Student: The target is a dinitrogenase iron-molybdenum cofactor biosynthesis domain-containing protein from Eubacteriales: MSNSVSQAQPTLVIDCCSNRIRIHRRTLHLLGDPEYVQILINPTTRCIALRSSTDKRAERIHWNAIGEKQCCEFYSKYLIRQIRKVLFDVDTKQAYRIMGQFVAREELVYFCADKAVSISNYKEELE

The starting minibinder is: QSAEELLDELFDLAIKNAELLERSPKRKKGDFIIRLDVAIRSFKGNPEEAAEYARRAIAIVERIIERAKQQ

This is the structural model for those sequences.
């Protein structure tokens, strides 16, 4: 039993200004340290889901690149455009942190717009 | 029609019709879910697969809309 179980809640950061998604390492650990993840979106519930995958065509997790940030990052202008349409406003330039929910039966982590909190991303390396 | 244009059409169609998709019991068990990583593949040189996915998904949404109009 770990005292930090509540602190292990999965998080996802959607940075609409930088066209970037950040997946915290703890989210990947909840998925069983996957080599690949699928990125799913549900326009009816306005949620993003991450699911572990063995499909080489899904998104590869570069574990050796997860350094001091403790995050996996990837950039896609197209991905962020669709995320804006489904979860947020089509023209938002903000960054959002979403607290997720792991569903063990489905081996999924859900991140829903209703849980998104706008944040500032003023790290010098990231601007 | 490019894969990117088809995917844009798919997302726009799904958003516009989200309530119908949520209420449709026959085609998807509950929710309509889109593989967002498919869009990423279109930028990695796999546009034919992405386009085929988008066409099939669009056809599903259009069938749901048409069925709803027949009520």
């Amino acid at each position: 039993m770990s005292n930090s179980v509540s602190q292990a809640q999965p998080t996802l950061v959607i940075d609409c200004c930088s066209n970037r998604i950040r997946i915290h390492r703890r989210t990947l650990h909840l998925l069983g340290d996957p080599e690949y993840v699928q990125i799913l979106i549900n326009p009816t519930t306005r949620c993003i889901a991450l699911r572990s995958s063995t499909d080489k065509r899904a998104e590869r997790i570069h574990w050796n690149a997860i350094g001091e940030k403790q995050c996996c990052e990837f950039y896609s202008k197209y991905l962020i455009r669709q995320i804006r349409k489904v979860l947020f406003d089509v023209d938002t330039k903000q960054a959002y942190r979403i607290m997720g929910q792991f569903v063990a039966r489905e081996e999924l982590v859900y991140f829903c717009a209703d849980k998104a909190v706008s944040i500032s991303n003023y790290k010098e390396e990231l601007e | 029609q490019s894969a990117e244009e088809l995917l844009d059409e798919l997302f726009d169609l799904a958003i516009k019709n989200a309530e119908l998709l949520e209420r449709s019991p026959k085609r998807k068990k509950g929710d309509f879910i889109i593989r967002l990583d498919v869009a990423i593949r279109s930028f990695k040189g796999n546009p034919e697969e992405a386009a085929e996915y988008a066409r099939r998904a669009i056809a599903i949404v259009e069938r749901i809309i048409e069925r709803a109009k027949q009520q």

How does it sit?

Tutor: Every structure and outcome here is computed, not measured. On binder helix 1, Glu4, Asp8 and Asp12 pair with target Arg81 and Lys85, while Phe11 rests against target Ile41, Gln82 and Val86. Helix 2 hydrogen-bonds to the backbone of target Ile39 and Ile41.

Student: The first round changes that Phe11, plus Leu36, which touches target Ile39, Ile41, Leu79 and Ile83. With F11S and L36F, would you predict a stronger or weaker binder?

Tutor: Neither, so the start remains the parent. In a shifted pose, Ser11 hydrogen-bonds to target Gln82 and Phe36 meets target Pro43, perhaps offsetting lost packing.

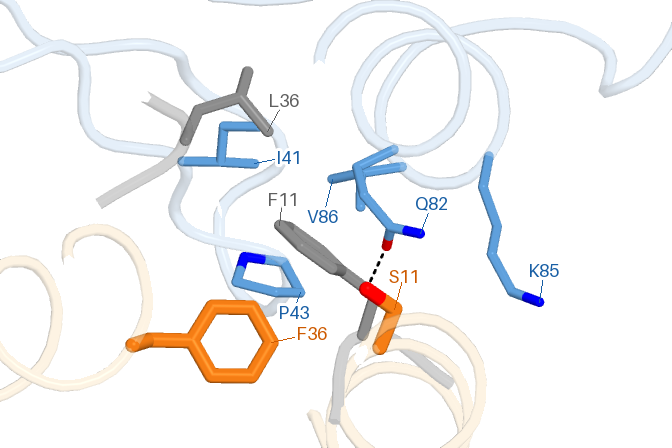
F11S and L36F (old gray, new orange) near target Ile41, Pro43 and Gln82 (blue). In every panel, a dashed line is a polar contact in that particular model; the discussion ignores those that don't recur across predictions.

Student: Binder Ile33, Leu36, Arg41 and Phe43 touch target Leu40, Ile39, Arg57 and Tyr78, respectively. Weaker or stronger with I33T, L36N, R41G and F43V?

Tutor: Far weaker, as predicted, with no reliable placement. Removing so much hydrophobic surface may be responsible.

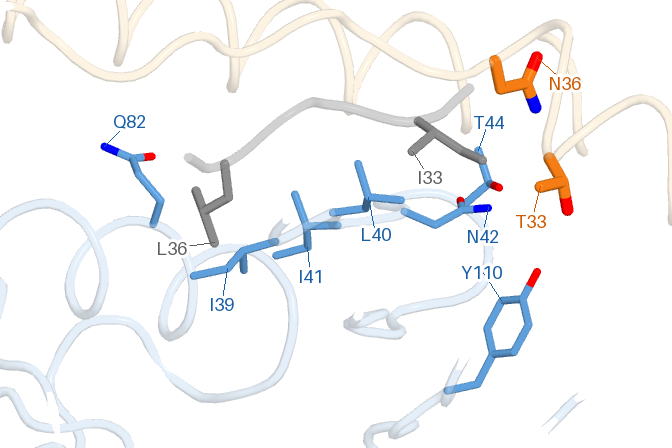
L36N and I33T near target Ile39, Leu40 and Ile41.

Student: Binder Ile15 touches target Lys85 and Val86, Ile40 target Glu59 and Leu79, and Phe43 target Tyr78; Leu20 has no steady partner. If the parent acquires I15V, L20Y, I40R and F43L, where does predicted binding move?

Tutor: Sharply upward, making this the parent. The binder shifts: Arg40 hydrogen-bonds to target Ile39's backbone, Val15 and Leu43 keep target Val86 and Tyr78, and Tyr20 stays free. Arginine's reach may help, though no substitution is isolated.

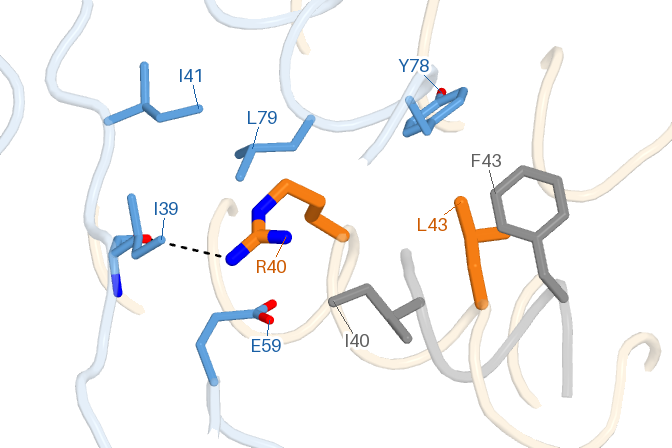
I40R and F43L near target Ile39, Tyr78 and Leu79.

Student: Binder Arg41 now pairs with target Asp55, and Lys44 with target Glu59. Any predicted penalty from R41K and K44E?

Tutor: Yes, a large one. Lys41 reaches target Lys56's backbone and Glu44 disengages. Losing both salt bridges may matter in this setting.

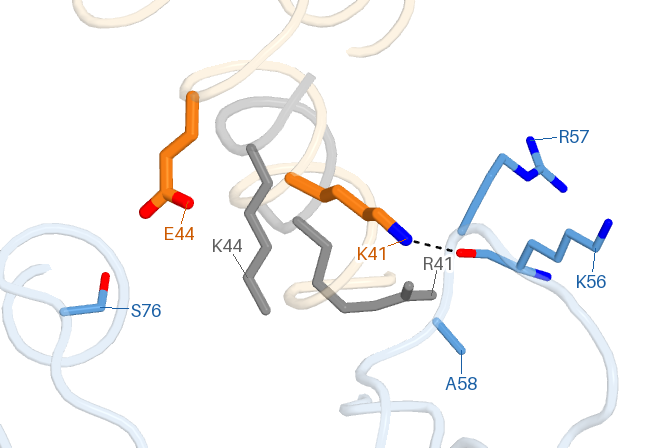
R41K and K44E near target Lys56 and Arg57.

Student: Binder Asp12, Asp37 and Arg41 engage target Lys85, Gln38 and Asp55, respectively; Ala18 grazes target Pro43. Do D12P, A18K, D37S and R41I leave binding intact?

Tutor: No, predicted binding suffers badly, and no dependable pose emerges. Proline may disrupt helix 1.

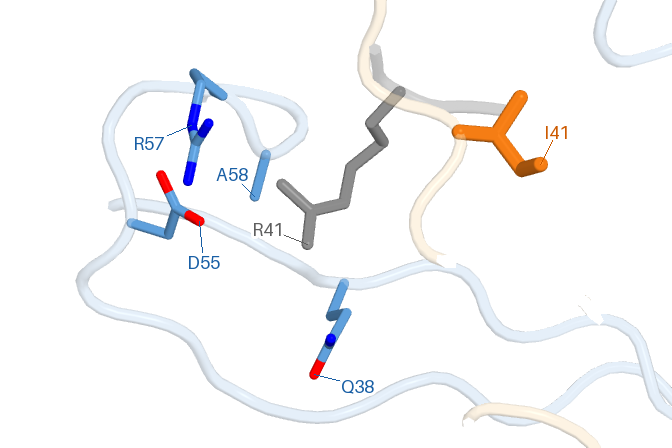
R41I near target Asp55 and Arg57.

Student: Binder Leu7, Asp12 and Glu22 contact target Tyr78, Lys85 and Thr44, respectively. Are L7I, D12E and E22R deleterious?

Tutor: Yes, severely, in the prediction. The placement is uncertain, so losing Glu22's hydrogen bond is only one possible cause.

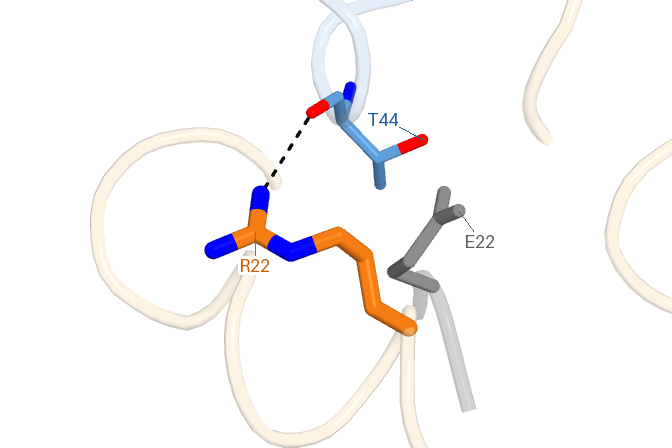
E22R near target Thr44.

Student: Binder Lys44 bonds to target Arg57's backbone and Glu59; Ile60 has no steady target contact. With K44E and I60T, would you expect stronger or weaker binding?

Tutor: Much weaker. The pose moves, and neither new residue holds the target. The lost lysine contacts could contribute, as could a polar threonine unsettling helix 3.

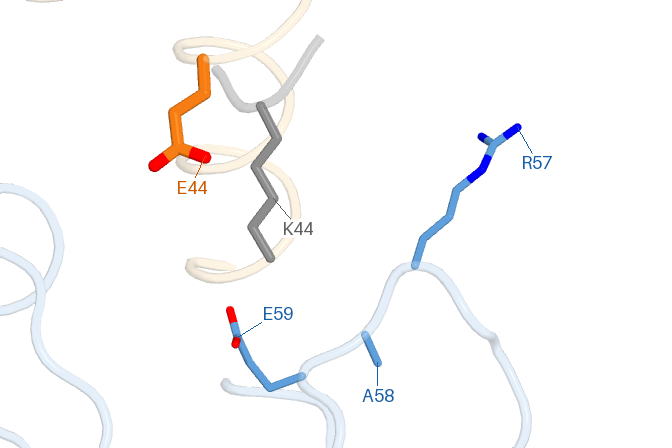
K44E near target Arg57, Ala58 and Glu59.

Student: Binder Arg23 is unengaged, Ile34 brushes target Leu40 and Arg51, and Lys44 pairs with target Glu59. Weaker or stronger with R23K, I34L and K44E?

Tutor: Far weaker, as modelled. Leu34 gains a backbone bond to target Ile41, but Glu44 only skims the target. Phe11 also loses target Val86, so the shifted fit may be costly.

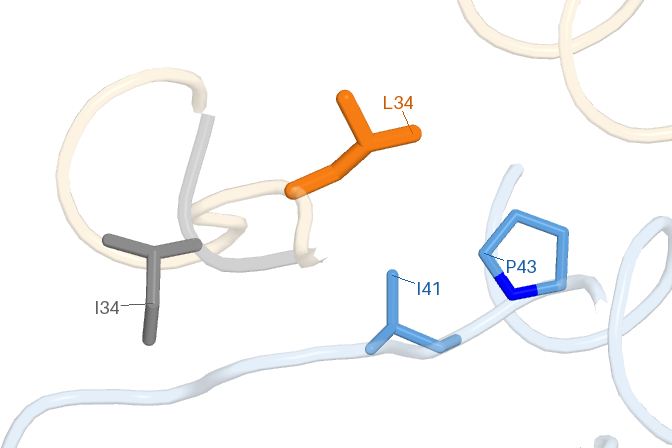
I34L near target Ile41 and Pro43.

Student: Binder Asp8 bonds to target Tyr78, Arg81, Gln82 and Lys85, and Arg41 to target Asp55. Which way would binding move with D8S and R41Q?

Tutor: Steeply downward, the prediction says, leaving no trustworthy pose. Neutral side chains cannot keep those salt bridges, which plausibly explains it.

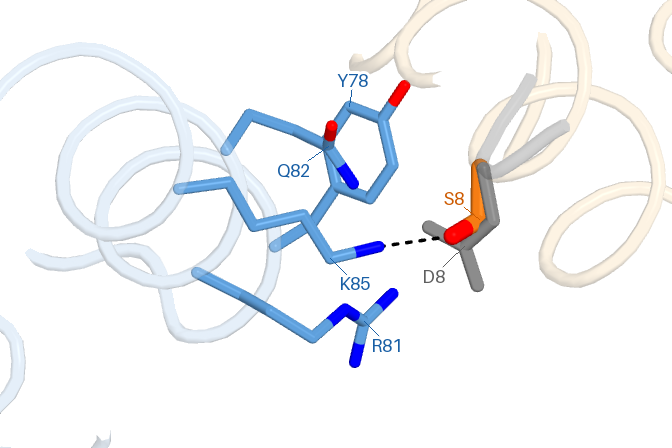
D8S near target Arg81, Gln82 and Lys85.

Student: Besides that Asp8 network, binder Phe11 touches target Val86 and Glu22 target Thr44, while Lys26 is free. Any penalty from D8K, F11L, E22D and K26Y?

Tutor: A heavy predicted penalty, with the placement unresolved. Lys8 may be repelled by target Arg81 and Lys85.

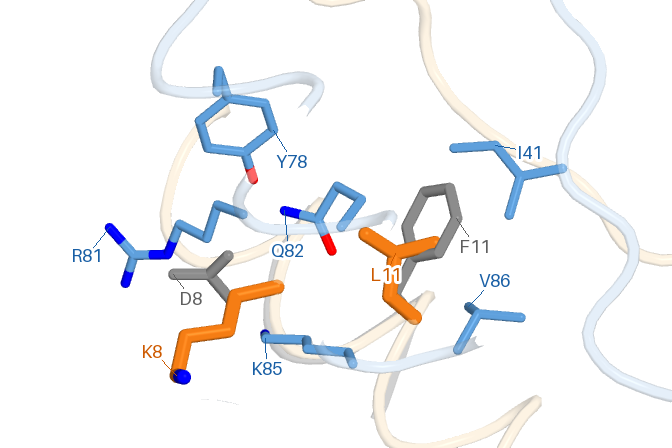
D8K and F11L near target Arg81, Lys85 and Val86.

Student: Binder Ile33 leans on target Asn42, and Arg41 pairs with target Asp55. Do I33L and R41A leave binding intact?

Tutor: No, they greatly impair predicted binding. Leu33 keeps its partner and adds target Leu40, while Ala41 touches target Arg57. The missing salt bridge seems the likelier cause.

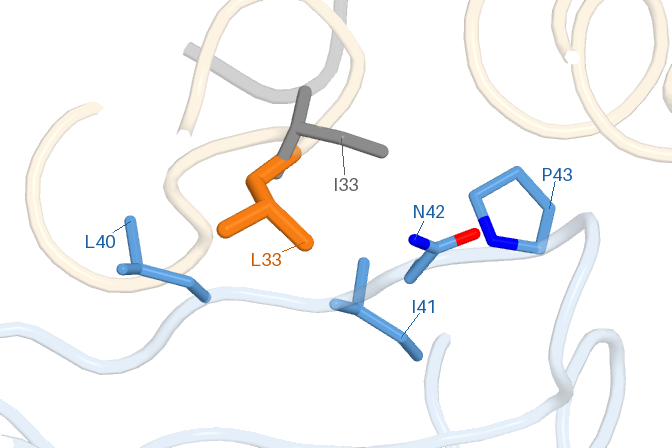
I33L near target Leu40 and Asn42.

Student: Binder Glu4, Asp8, Phe11 and Asp37 contact target Tyr78, Arg81, Ile41 and Gln38, respectively. Are E4R, D8F, F11M and D37A deleterious?

Tutor: Yes, strongly, by prediction. No pose is convincing; stripping acids from opposite a basic target helix probably hurts.

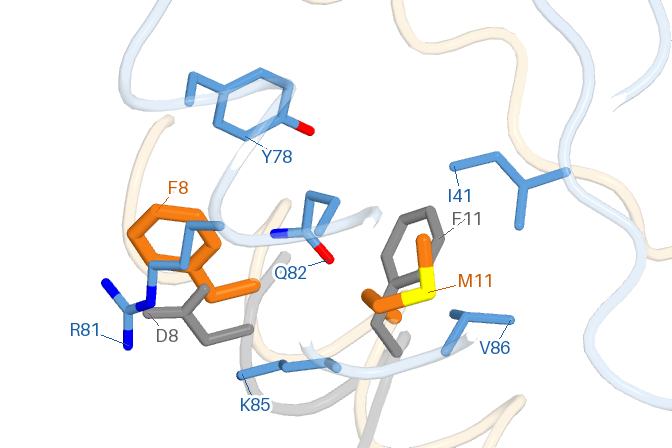
D8F and F11M near target Ile41, Arg81 and Lys85.

Student: Binder Leu7, Phe32 and Lys44 touch target Tyr78, Pro43 and Glu59, respectively; Ile34 grazes target Leu40. With L7W, F32M, I34Y and K44Q, would you predict a stronger or weaker binder?

Tutor: Much weaker, without a settled pose. The bulky new aromatics might not fit.

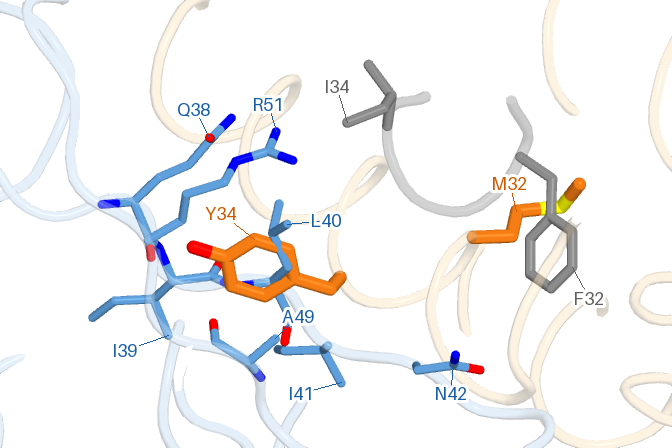
I34Y and F32M near target Leu40, Asn42 and Arg51.

Student: Binder Asp37, Arg41 and Lys44 bond to target Gln38, Asp55 and Glu59, respectively. Weaker or stronger with D37N, R41K and K44E?

Tutor: Weaker, as computed. Asn37 bonds to target Ile39's backbone, Lys41 touches target Arg57, and Glu44 is free. The loss is smaller than with R41K and K44E alone, suggesting Asn37 helps.

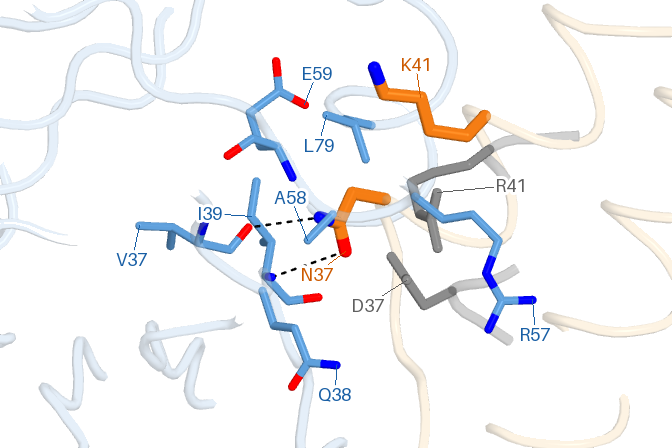
D37N and R41K near target Ile39, Arg57 and Ala58.

Student: Binder Lys44 pairs with target Glu59; Pro47 and Tyr53 lack steady target contacts. If the parent acquires K44E, P47K and Y53I, where does predicted binding move?

Tutor: Upward, and this becomes the parent. None of the three holds the target, but the binder shifts, bringing Val15 and Ala18 against target Pro43. Lys44 is evidently dispensable here; the contacts don't explain why.

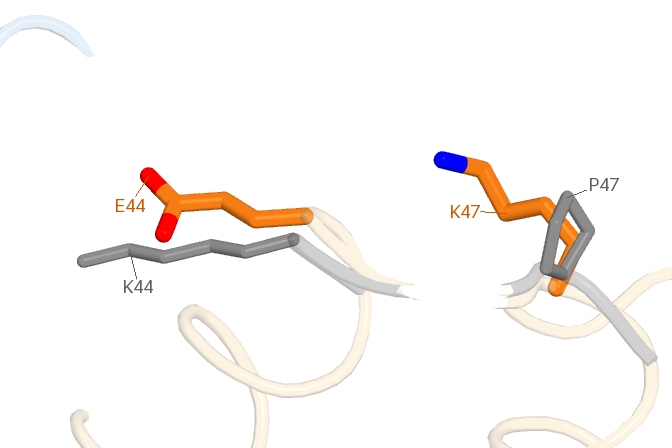
K44E and P47K, with no target residue near enough to draw.

Student: Binder Asp8 now bonds to target Arg81 and Gln82, and Lys28 brushes target Glu106. Any penalty from D8L and K28N?

Tutor: Yes, a large predicted one, with no reliable placement. Leucine presumably cannot replace aspartate's polar bonds.

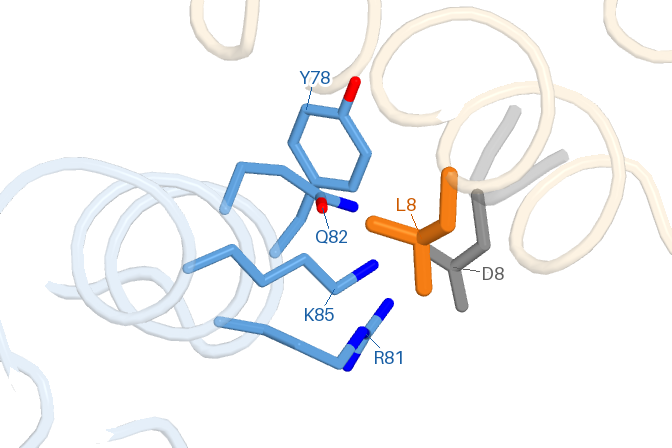
D8L near target Arg81 and Gln82.

Student: Binder Gly30 and Ile34 bond through their backbones to target Asn42 and Ile41, respectively. Do G30V and I34F leave binding intact?

Tutor: No, modelled binding falls sharply. Phe34 preserves the old contacts, whereas Val30 trades its bond for contact with target Tyr110. Glycine's flexibility may matter.

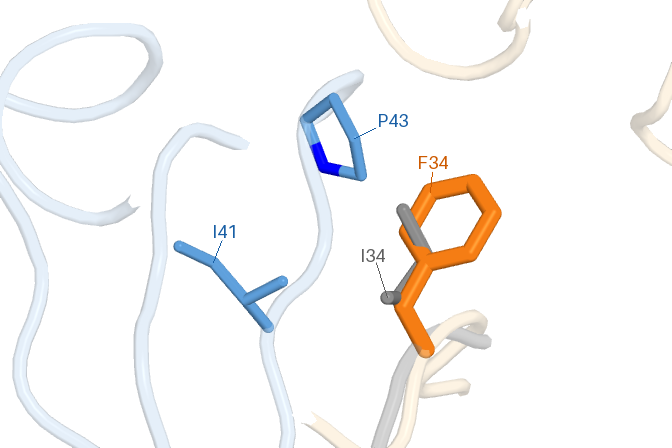
I34F near target Ile41 and Pro43.

Student: Binder Ile34 lies against target Ile41 and Pro43, and Asp37 bonds to target Ile39's backbone beside target Glu59. Are I34L and D37N deleterious?

Tutor: No, they are predicted to be advantageous, and both are kept. The pose shifts, Leu34 makes only glancing contact, and Asn37 hydrogen-bonds to target Ile41's backbone. A neutral amide may suit this strand better, consistent with round fourteen.

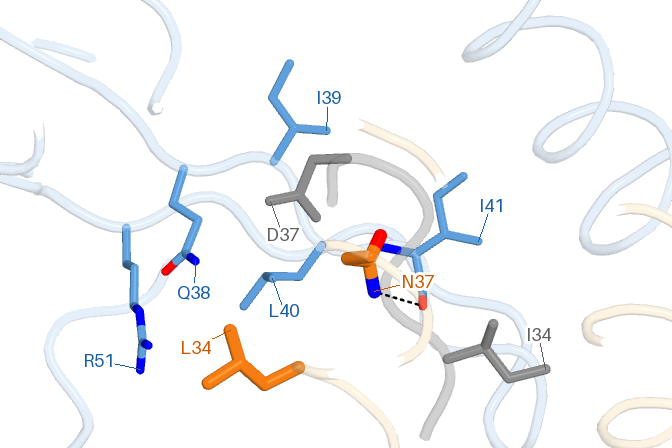
D37N and I34L near target Ile39, Leu40 and Ile41.

Student: Which design is best overall?

Tutor: This last one, predicted to bind far better than the start. It carries I15V, L20Y, I34L, D37N, I40R, F43L, K44E, P47K and Y53I: QSAEELLDELFDLAVKNAEYLERSPKRKKGDFILRLNVARRSLEGNKEEAAEIARRAIAIVERIIERAKQQ

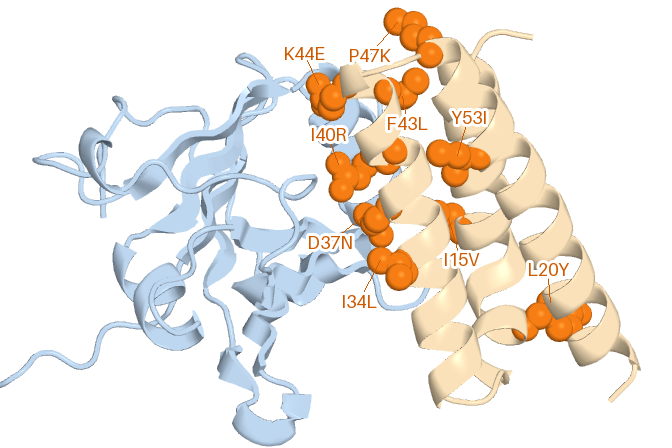
The final complex, with the target pale blue, the binder pale orange and substituted side chains as orange spheres.

Student: What does this target want from a binder?

Tutor: The predictions favor acids at binder positions 8 and 12, facing the target's Arg81 and Lys85 patch, and Glu22 bonding to target Thr44. Hydrophobic Phe11, Val15 and Leu43 cover target Ile41, Val86 and Tyr78, although Phe11 proves replaceable in one combination. Binder Asn37 and Arg40 hydrogen-bond to the target strand's backbone, and Arg41 reaches a target acid, finally Glu59.

They disfavor replacing binder Asp8 or Arg41: every such variant fares worse, though always alongside other substitutions. Proline within helix 1 and bulk at Gly30 also look risky, while the charge tolerated at binder position 44 depends on the rest of the design.